# Shaping a minibinder against PksA

The starting design is an 82-residue helical minibinder set against PksA, an HTH-type transcriptional regulator from Bacillus subtilis.

Target sequence: MPKQIDHEKRRKQIAEATWRVILERGMEGASARNIAKEAGLSLGALRHYFSTQDELLAFAMKLVQEKVTDRIKDIAVRDLLPKEKVLQILLEMVPTNEETIREMEVWFAFTAYARHKKDMFDASHDGIFSGMRNLIAYLDESDLLKQNADKDIEAERLYALVDGLALHAMLDPVRVNKDRIKRVIMQHVESICVEDTRETQKRHP

Starting design: GEEEKRRILAAVLPWLAIFAKRHDLDPEDLQEFIELAKRAIARGLNVRETKQLVILVHAFFKPVLDYRKRERRAARGLGGLR

The two are predicted to dock like this:
């Protein structure tokens, strides 16, 4: 087994252990000692992979972002009607099973913890709002967005809706299940779009 | 057909080069966007749709791309802040 592949695999394993510690003990319990114990490593072995706790936490969170974005890439290439593509991309931002709900829990905990640590987290550059703006622009460029829509405000509304659904799915997953989430998102998308007589014309020869 | 897909790719690649320069993409990350564009074209997306897809994915991916750049610089011994 090549040493570089083994090294990356261990870094990911440590990040997963970090997620479990955050879920069980909160951010205040996410010490290097507790993380090393969860990962089955000595503290010295952990320090071989990550010099500081903040470096480890940043890596763990960027790995979450990467996983979500990889799924978005797979959806983005699909030949879907514009509204359906937006729905499918947004569904990757609202976890719909226990594993992805727990990923969102860790994300919320991390952002609250890192809020005042400018070297660690910068919300203005986390890509989510910019992504929402680009989804609104995509609807507009598809001739679907209502003419009087303020695109920046609609991006903010969409971002708030998605975060609210993610929070509710974590708190009450029985009621806020995948079907409920789809219905809420699609009703919102329809409410900001024009009546649907032209949606399909741009997609066909 | 195959000719149309080649025509679309020929139009997208120069645009991608400009996009990569504007956003300071490392060669490794640019290659991923080239493969993304090829996948989109294979799935039937036209020039405009393929560009829109690249812009959209880049928006979500930017924090990961920035992090990767720092990691690569550190691995080469050019490491960030000295």
């Amino acid at each position: 087994m090549p040493k570089q592949i083994d090294h990356e695999k261990r870094r990911k394993q440590i990040a997963e252990a970090t997620w479990r510690v955050i879920l069980e003990r909160g951010m205040e319990g996410a010490s290097a000692r507790n993380i090393a114990k969860e990962a089955g490593l000595s503290l010295g072995a952990l320090r071989h992979y990550f010099s500081t706790q903040d470096e480890l936490l940043a890596f763990a969170m960027k790995l979450v972002q990467e996983k979500v974005t990889d799924r978005i890439k797979d959806i983005a290439v699909r030949d879907l009607l514009p509204k359906e593509k937006v729905l499918q991309i947004l569904l990757e931002m609202v976890p719909t099973n226990e594993e992805t709900i727990r990923e969102m829990e860790v994300w919320f905990a991390f952002t609250a913890y890192a809020r005042h640590k400018k070297d660690m987290f910068d919300a203005s550059h986390d890509g989510i709002f910019s992504g929402m703006r680009n989804l609104i622009a995509y609807l507009d460029e598809s001739d679907l967005l209502k003419q009087n829509a303020d695109k920046d405000i609609e991006a903010e509304r969409l971002y708030a809706l998605v975060d609210g659904l993610a929070l509710h799915a974590m708190l009450d997953p029985v009621r806020v299940n995948k079907d409920r989430i789809k219905r809420v998102i699609m009703q919102h998308v329809e409410s900001i779009c024009v009546e649907d007589t032209r949606e399909t014309q741009k997609r066909h020869p | 057909g195959e000719e149309e897909k080649r025509r679309i790719l020929a139009a997208v690649l120069p645009w991608l080069a400009i996009f990569a320069k504007r956003h300071d993409l490392d060669p490794e990350d640019l290659q991923e966007f080239i493969e993304l564009a090829k996948r989109a074209i294979a799935r039937g997306l036209n020039v405009r749709e393929t560009k829109q897809l690249v812009i959209l994915v880049h928006a979500f991916f930017k924090p990961v791309l920035d992090y990767r750049k720092r990691e690569r610089r550190a691995a080469r011994g050019l490491g960030g802040l000295r």

The binder's second helix lies beside target Lys73, Asp74 and Val77. Its third helix runs across the target's helices, placing Phe60 among target Ile72, Ile89, Met93, Gly131 and Leu135.

All structures here, and all judgments of whether a swap strengthens, weakens or preserves binding, are computed rather than measured. Each candidate is made from, and compared with, the best design so far, called the parent. Residues belong to the binder unless marked as the target's.

## The far end of the third helix

Candidate 1. Val64 rests against target Gln65 and Glu66. What does V64A do?

Prediction: Predicted binding is greatly reduced, and the binder has no reliable placement. Alanine lacks valine's branching methyl groups, so it probably leaves too little bulk against the target helix. The parent stays.

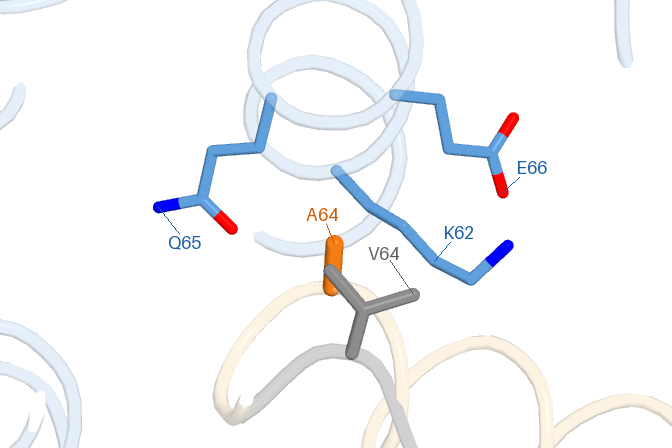
V64A beside target Lys62, Gln65 and Glu66, with the old side chain gray, the new one orange and target residues blue. In every panel, a dashed line is a polar contact in that particular model; the description keeps to bonds found in a majority of the models.

Candidate 2. Pro63 sits against target Gly127. How does P63R fare?

Prediction: This candidate is predicted to bind far more weakly and is dropped. Its position on the target is uncertain. Glycine lets a partner approach closely, and there may be no room for a long, charged arginine.

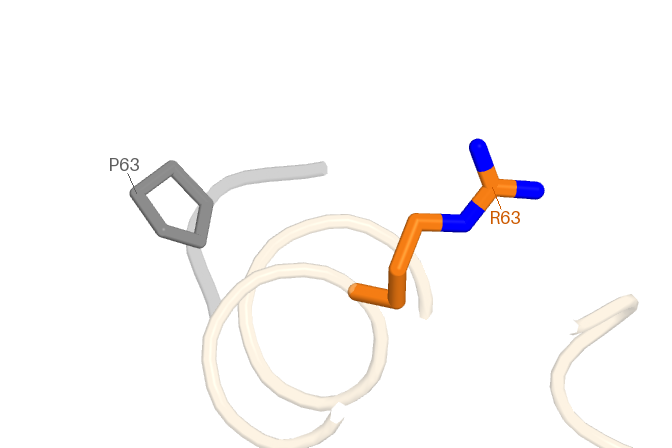
P63R, with the parent laid onto the candidate's pose.

Candidate 3. What about P63K, at the same contact with target Gly127?

Prediction: Again predicted binding is sharply reduced, with no dependable pose, so Pro63 stays. Lysine may pose the same problem of length and charge, or proline's effect on the helix's shape may matter.

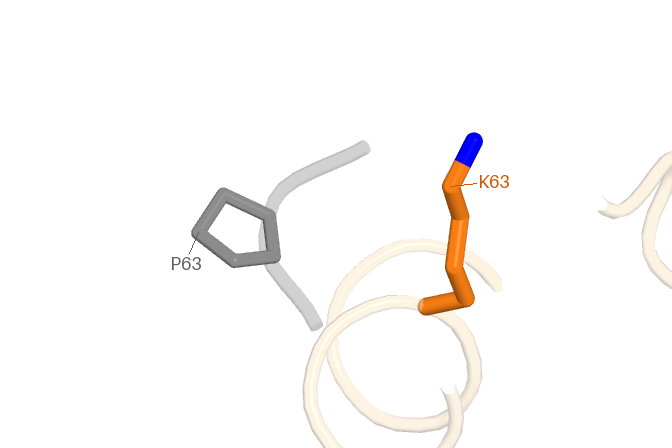
P63K, with the parent superimposed on the candidate.

## Across both contact helices

Candidate 4. Arg43 touches target Val77, Ala59 touches target Asn134, Asp66 has no steady partner, and Arg68 forms a salt bridge with target Glu66. What follows from R43N+A59G+D66R+R68N?

Prediction: The candidate is predicted to bind more tightly and becomes the parent. Asn43 hydrogen-bonds to the backbone of target Val77, Arg66 forms a salt bridge with target Asp126, and Asn68 hydrogen-bonds to target Lys62. Gly59 only grazes the surface around target Gly131.

Nearby, the Ile55 backbone gains a hydrogen bond to target Asn134, and the binder's Lys62 gains one to target Ser130. Glycine may let the helix settle closer, while reversing the charge at position 66 may suit the aspartate opposite. No single swap can be given the credit.

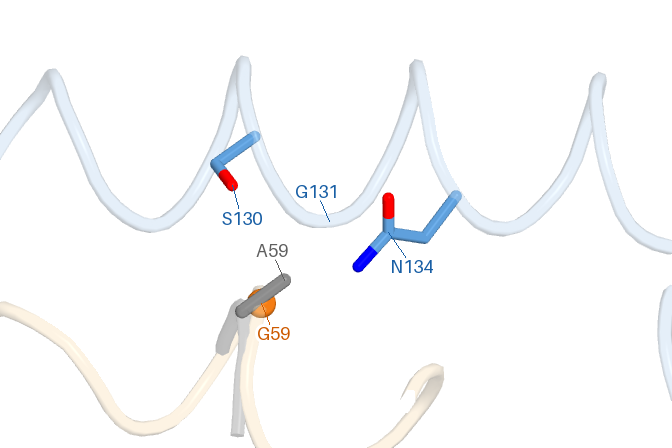
A59G beside target Ser130, Gly131 and Asn134.

Candidate 5. Ile55 hydrogen-bonds through its backbone to target Asn134. What is the effect of I55H?

Prediction: Predicted binding is about unchanged, and the parent stays. His55 keeps the bond, which needs no particular side chain. Elsewhere, contacts appear with target Arg203 and His204, while Leu53 leaves target Val77.

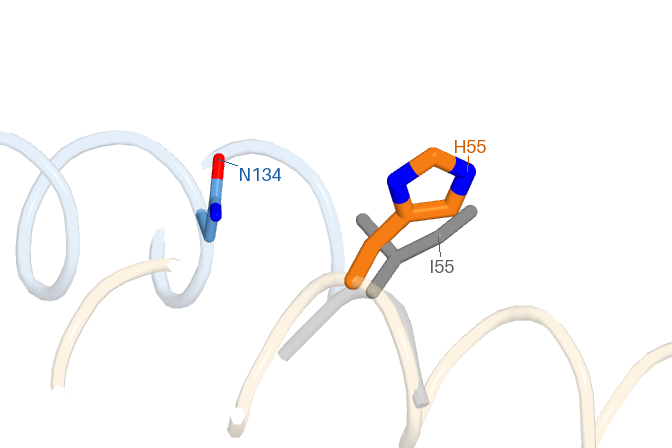
I55H beside target Asn134.

Candidate 6. Glu32 and Arg39 form salt bridges with target Lys73 and Asp74, respectively. Arg39 and Asn43 contact target Val77, and Tyr67 lies against target Ala58, Phe59 and Lys62. What does E32Q+R39K+N43L+Y67M do?

Prediction: Predicted binding is greatly reduced, no trustworthy pose emerges, and the swaps are dropped. Together they remove a negative charge, shorten a positive side chain, and give up a hydrogen-bonding amide and an aromatic ring. Any of these could contribute.

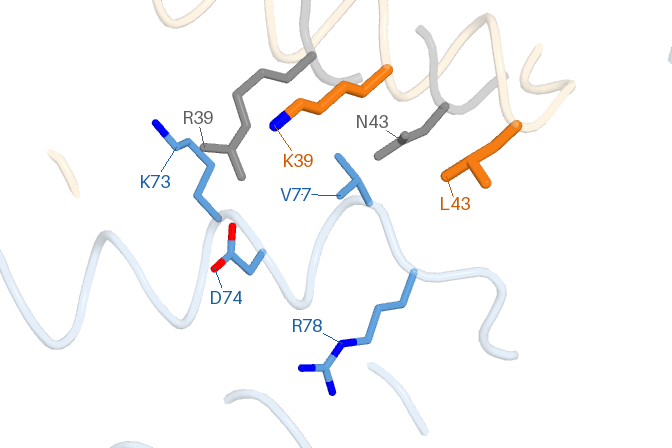
N43L+R39K beside target Lys73, Asp74, Val77 and Arg78.

Candidate 7. How does Y67W alone fare, where tyrosine meets target Ala58, Phe59 and Lys62?

Prediction: It is predicted to bind about as tightly as the parent, which is retained. Trp67 covers the same residues, suggesting that either aromatic ring suits this patch. Some neighbouring contacts shift, including a lost hydrogen bond to target Ser130.

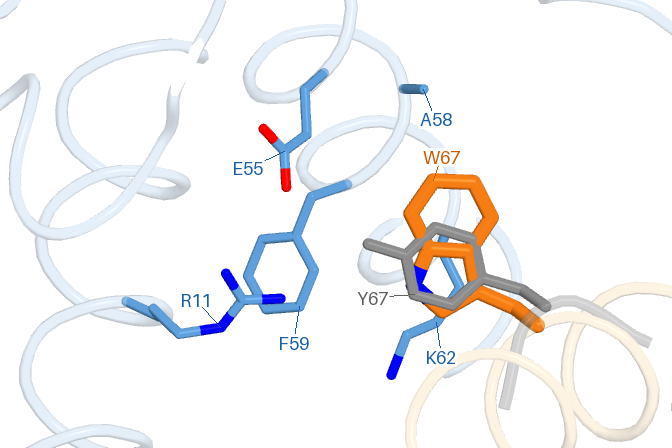
Y67W among target Arg11, Glu55, Ala58, Phe59 and Lys62.

## The middle of the interface

Candidate 8. Arg48 hydrogen-bonds to the backbone of target Glu141, and the Ile55 backbone bonds to target Asn134. Leu56 touches target Ile89, Asn134 and Leu135. What comes of R48K+I55R+L56I?

Prediction: Predicted binding is slightly improved, and all three swaps are carried forward. Lys48 and Arg55 preserve the hydrogen bonds. Ile56 trades target Ile89 for target Tyr138, and Phe60 now also reaches target Ile128. A subtly better hydrophobic fit is plausible, though the swaps are not tested separately.

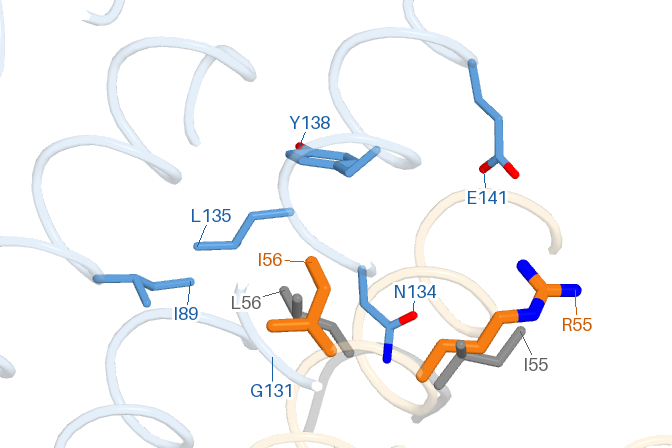
L56I+I55R with target Ile89, Gly131, Asn134, Leu135, Tyr138 and Glu141.

Candidate 9. Ala40 touches target Val77, and Ile56 meets target Asn134, Leu135 and Tyr138. Val57 rests on target Lys73, while Asn68 hydrogen-bonds to target Lys62. What happens with A40Q+I56M+V57E+N68Y?

Prediction: The candidate is predicted to bind far more weakly and is set aside. Its pose is too uncertain for contacts to be read. Larger, polar side chains at positions 40 and 57 may disrupt close nonpolar packing, but the other swaps could also be responsible.

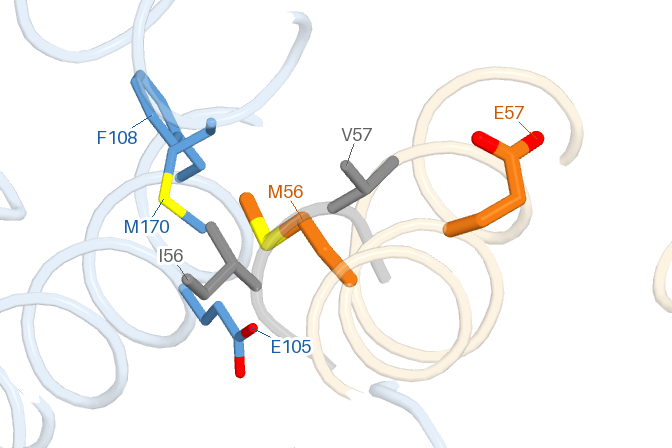
I56M+V57E, with the parent laid onto the candidate's pose and target Glu105, Phe108 and Met170 drawn.

Candidate 10. Val57 leans on target Lys73. What does V57Y do?

Prediction: Predicted binding is essentially unchanged, so valine stays. Tyr57 touches both target Lys73 and Thr69, but Phe61 loses target Lys73 and Ala40 loses target Val77. The larger ring seems to redistribute packing with no net gain.

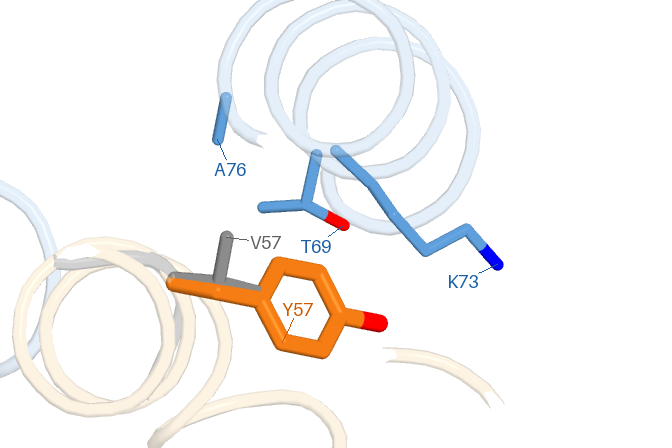
V57Y beside target Thr69, Lys73 and Ala76.

Candidate 11. Leu45, in the loop, touches target Val77 and Asp79. Ile56 meets target Asn134, Leu135 and Tyr138, and Phe61 covers target Thr69 and Lys73. Arg66 has no steady contact in this parent. How does L45Q+I56L+F61Q+R66S fare?

Prediction: It is predicted to bind much like the parent and is not kept. Gln45 hydrogen-bonds to target Asp79, Leu56 adds target Ile89, Gln61 keeps only target Thr69, and Ser66 finds no lasting partner. These positions may be tolerant, or gains may offset losses.

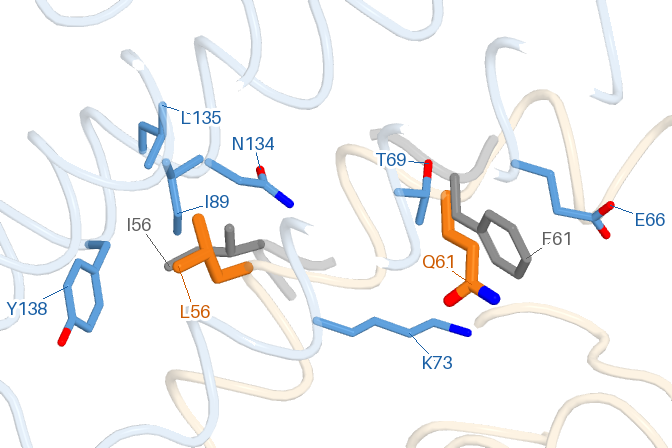
I56L+F61Q with target Glu66, Thr69, Lys73, Ile89, Asn134, Leu135 and Tyr138.

Candidate 12. Phe61 lies over target Thr69 and Lys73. What is the effect of F61M?

Prediction: This candidate is predicted to bind slightly more tightly and becomes the parent. Met61 touches the same residues, so the contacts alone do not explain the gain. A flexible thioether chain may follow this surface better than a rigid ring.

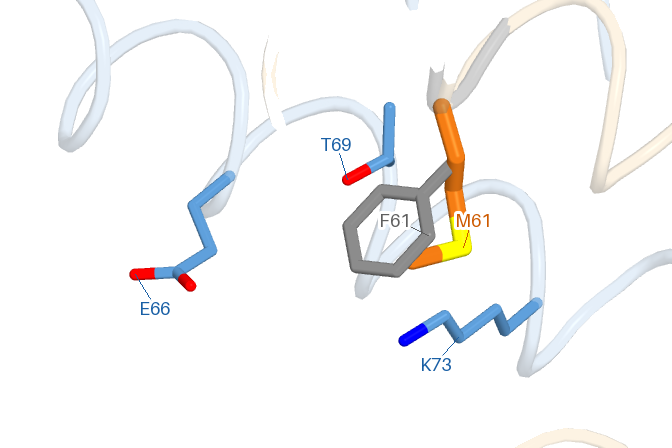
F61M beside target Glu66, Thr69 and Lys73.

## The connecting loop and its flanking helices

Candidate 13. Leu36 touches target Lys73 and Val77, while Arg39 pairs with target Asp74 and also touches target Val77. Asn46 hydrogen-bonds to the backbone of target Arg203, and Val64 nestles among target Lys62, Gln65 and Glu66. What does L36I+R39L+N46H+V64K do?

Prediction: Predicted binding is reduced, and the parent stays. Ile36 loses target Val77, Leu39 cannot form the salt bridge, and His46 rests on target Pro205. Lys64 keeps target Glu66 but brings its positive charge near target Lys73. Repulsion and the lost bridge are plausible causes, though neither is isolated.

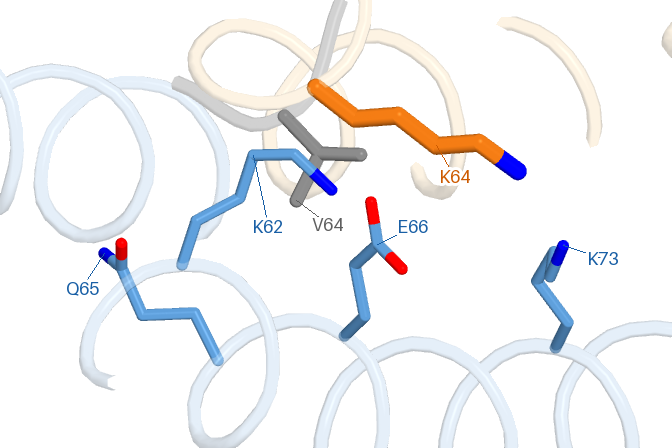
V64K among target Lys62, Gln65, Glu66 and Lys73.

Candidate 14. Glu49 forms a salt bridge with target Arg203 but sits near the negative charge of target Asp79. What follows from E49Q?

Prediction: Predicted binding holds roughly level, and Glu49 is retained. Gln49 only brushes target Asp79, and the hydrogen bonds from Lys48 and Gln52 to target Glu141 disappear. Removing the charge probably cancels an attraction and a repulsion together.

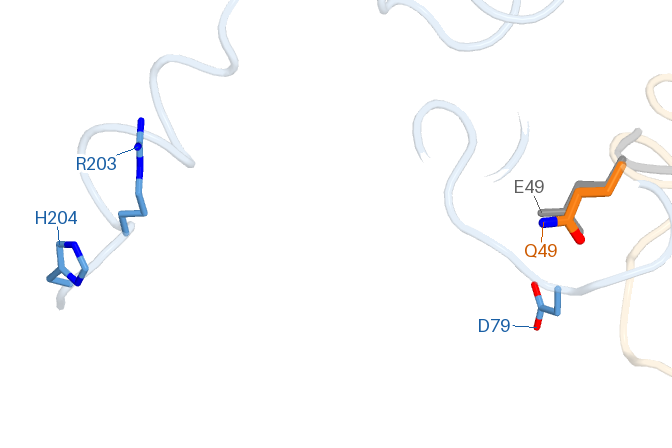
E49Q beside target Asp79, Arg203 and His204.

Candidate 15. What does V57E do alone, where valine meets target Lys73?

Prediction: The candidate is predicted to bind more weakly and is dropped. Glu57 still touches target Lys73 and hydrogen-bonds to its backbone, but forms no salt bridge. That lysine loses both its bridge with Glu32 and its contact with Met61, and Arg55 loses a bridge with target Glu141. Since valine and tyrosine are both tolerated, charge is a likelier problem than size.

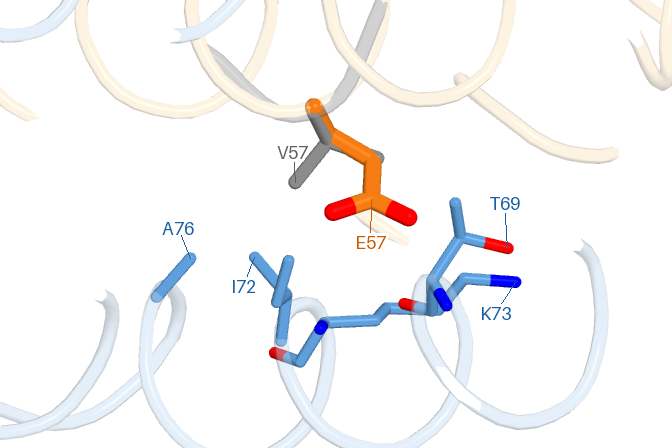
V57E beside target Thr69, Ile72, Lys73 and Ala76.

Candidate 16. Leu36 touches target Lys73 and Val77, and Pro63 touches target Gln65 and Gly127. In this parent, Arg66 pairs with target Asp126. How does L36Y+P63S+R66L fare?

Prediction: Predicted binding is reduced, so the parent stands. Tyr36 hydrogen-bonds to the backbone of target Lys73 and Val77, and Ser63 to that of target Ala123 and Ser124. Leu66 merely skims target Ala123, and the salt bridges to target Asp126 and Lys73 are gone. The new bonds apparently do not repay what is lost, although no one swap can be blamed.

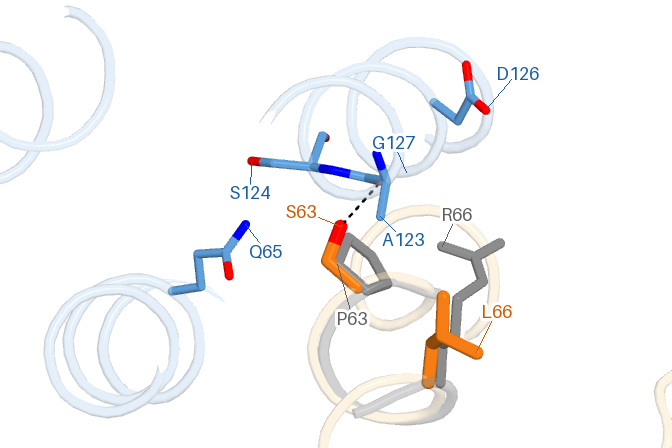
P63S+R66L with target Gln65, Ala123, Ser124, Asp126 and Gly127.

## The whole interface

The best design is candidate 12, which carries R43N+R48K+I55R+L56I+A59G+F61M+D66R+R68N. It is predicted to bind far more tightly than the start, and its interface is modelled with confidence.

Final sequence: GEEEKRRILAAVLPWLAIFAKRHDLDPEDLQEFIELAKRAIANGLNVKETKQLVRIVHGFMKPVLRYNKRERRAARGLGGLR

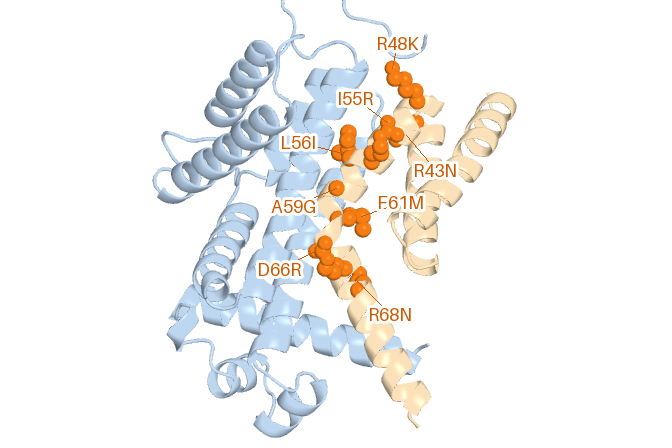
The final complex, with the target pale blue, the binder pale orange and side chains that differ from the start as orange spheres.

Against PksA, the predictions favor a closely fitting, largely nonpolar face on the third helix. Phe60 occupies the central hydrophobic patch, although no swap tests it. Around it, they favor isoleucine or leucine at 56, an uncharged residue at 57 and, slightly, methionine at 61. Farther along, they favor proline at 63, valine at 64 and tyrosine or tryptophan at 67.

At the edges, the favored design pairs Glu32, Arg39 and Glu71 with target Lys73, Asp74 and Arg11, respectively. Asn43, Gly59, Arg66 and Asn68 are favored as a group, while positions 49 and 55 allow some variation.

The predictions argue against long, positive side chains at 63, alanine at 64 and glutamate at 57. Less directly, they caution against lysine at 64 and against giving up the second helix's salt bridges. They favor preserving close packing and existing charge pairs over adding hydrogen bonds at their expense.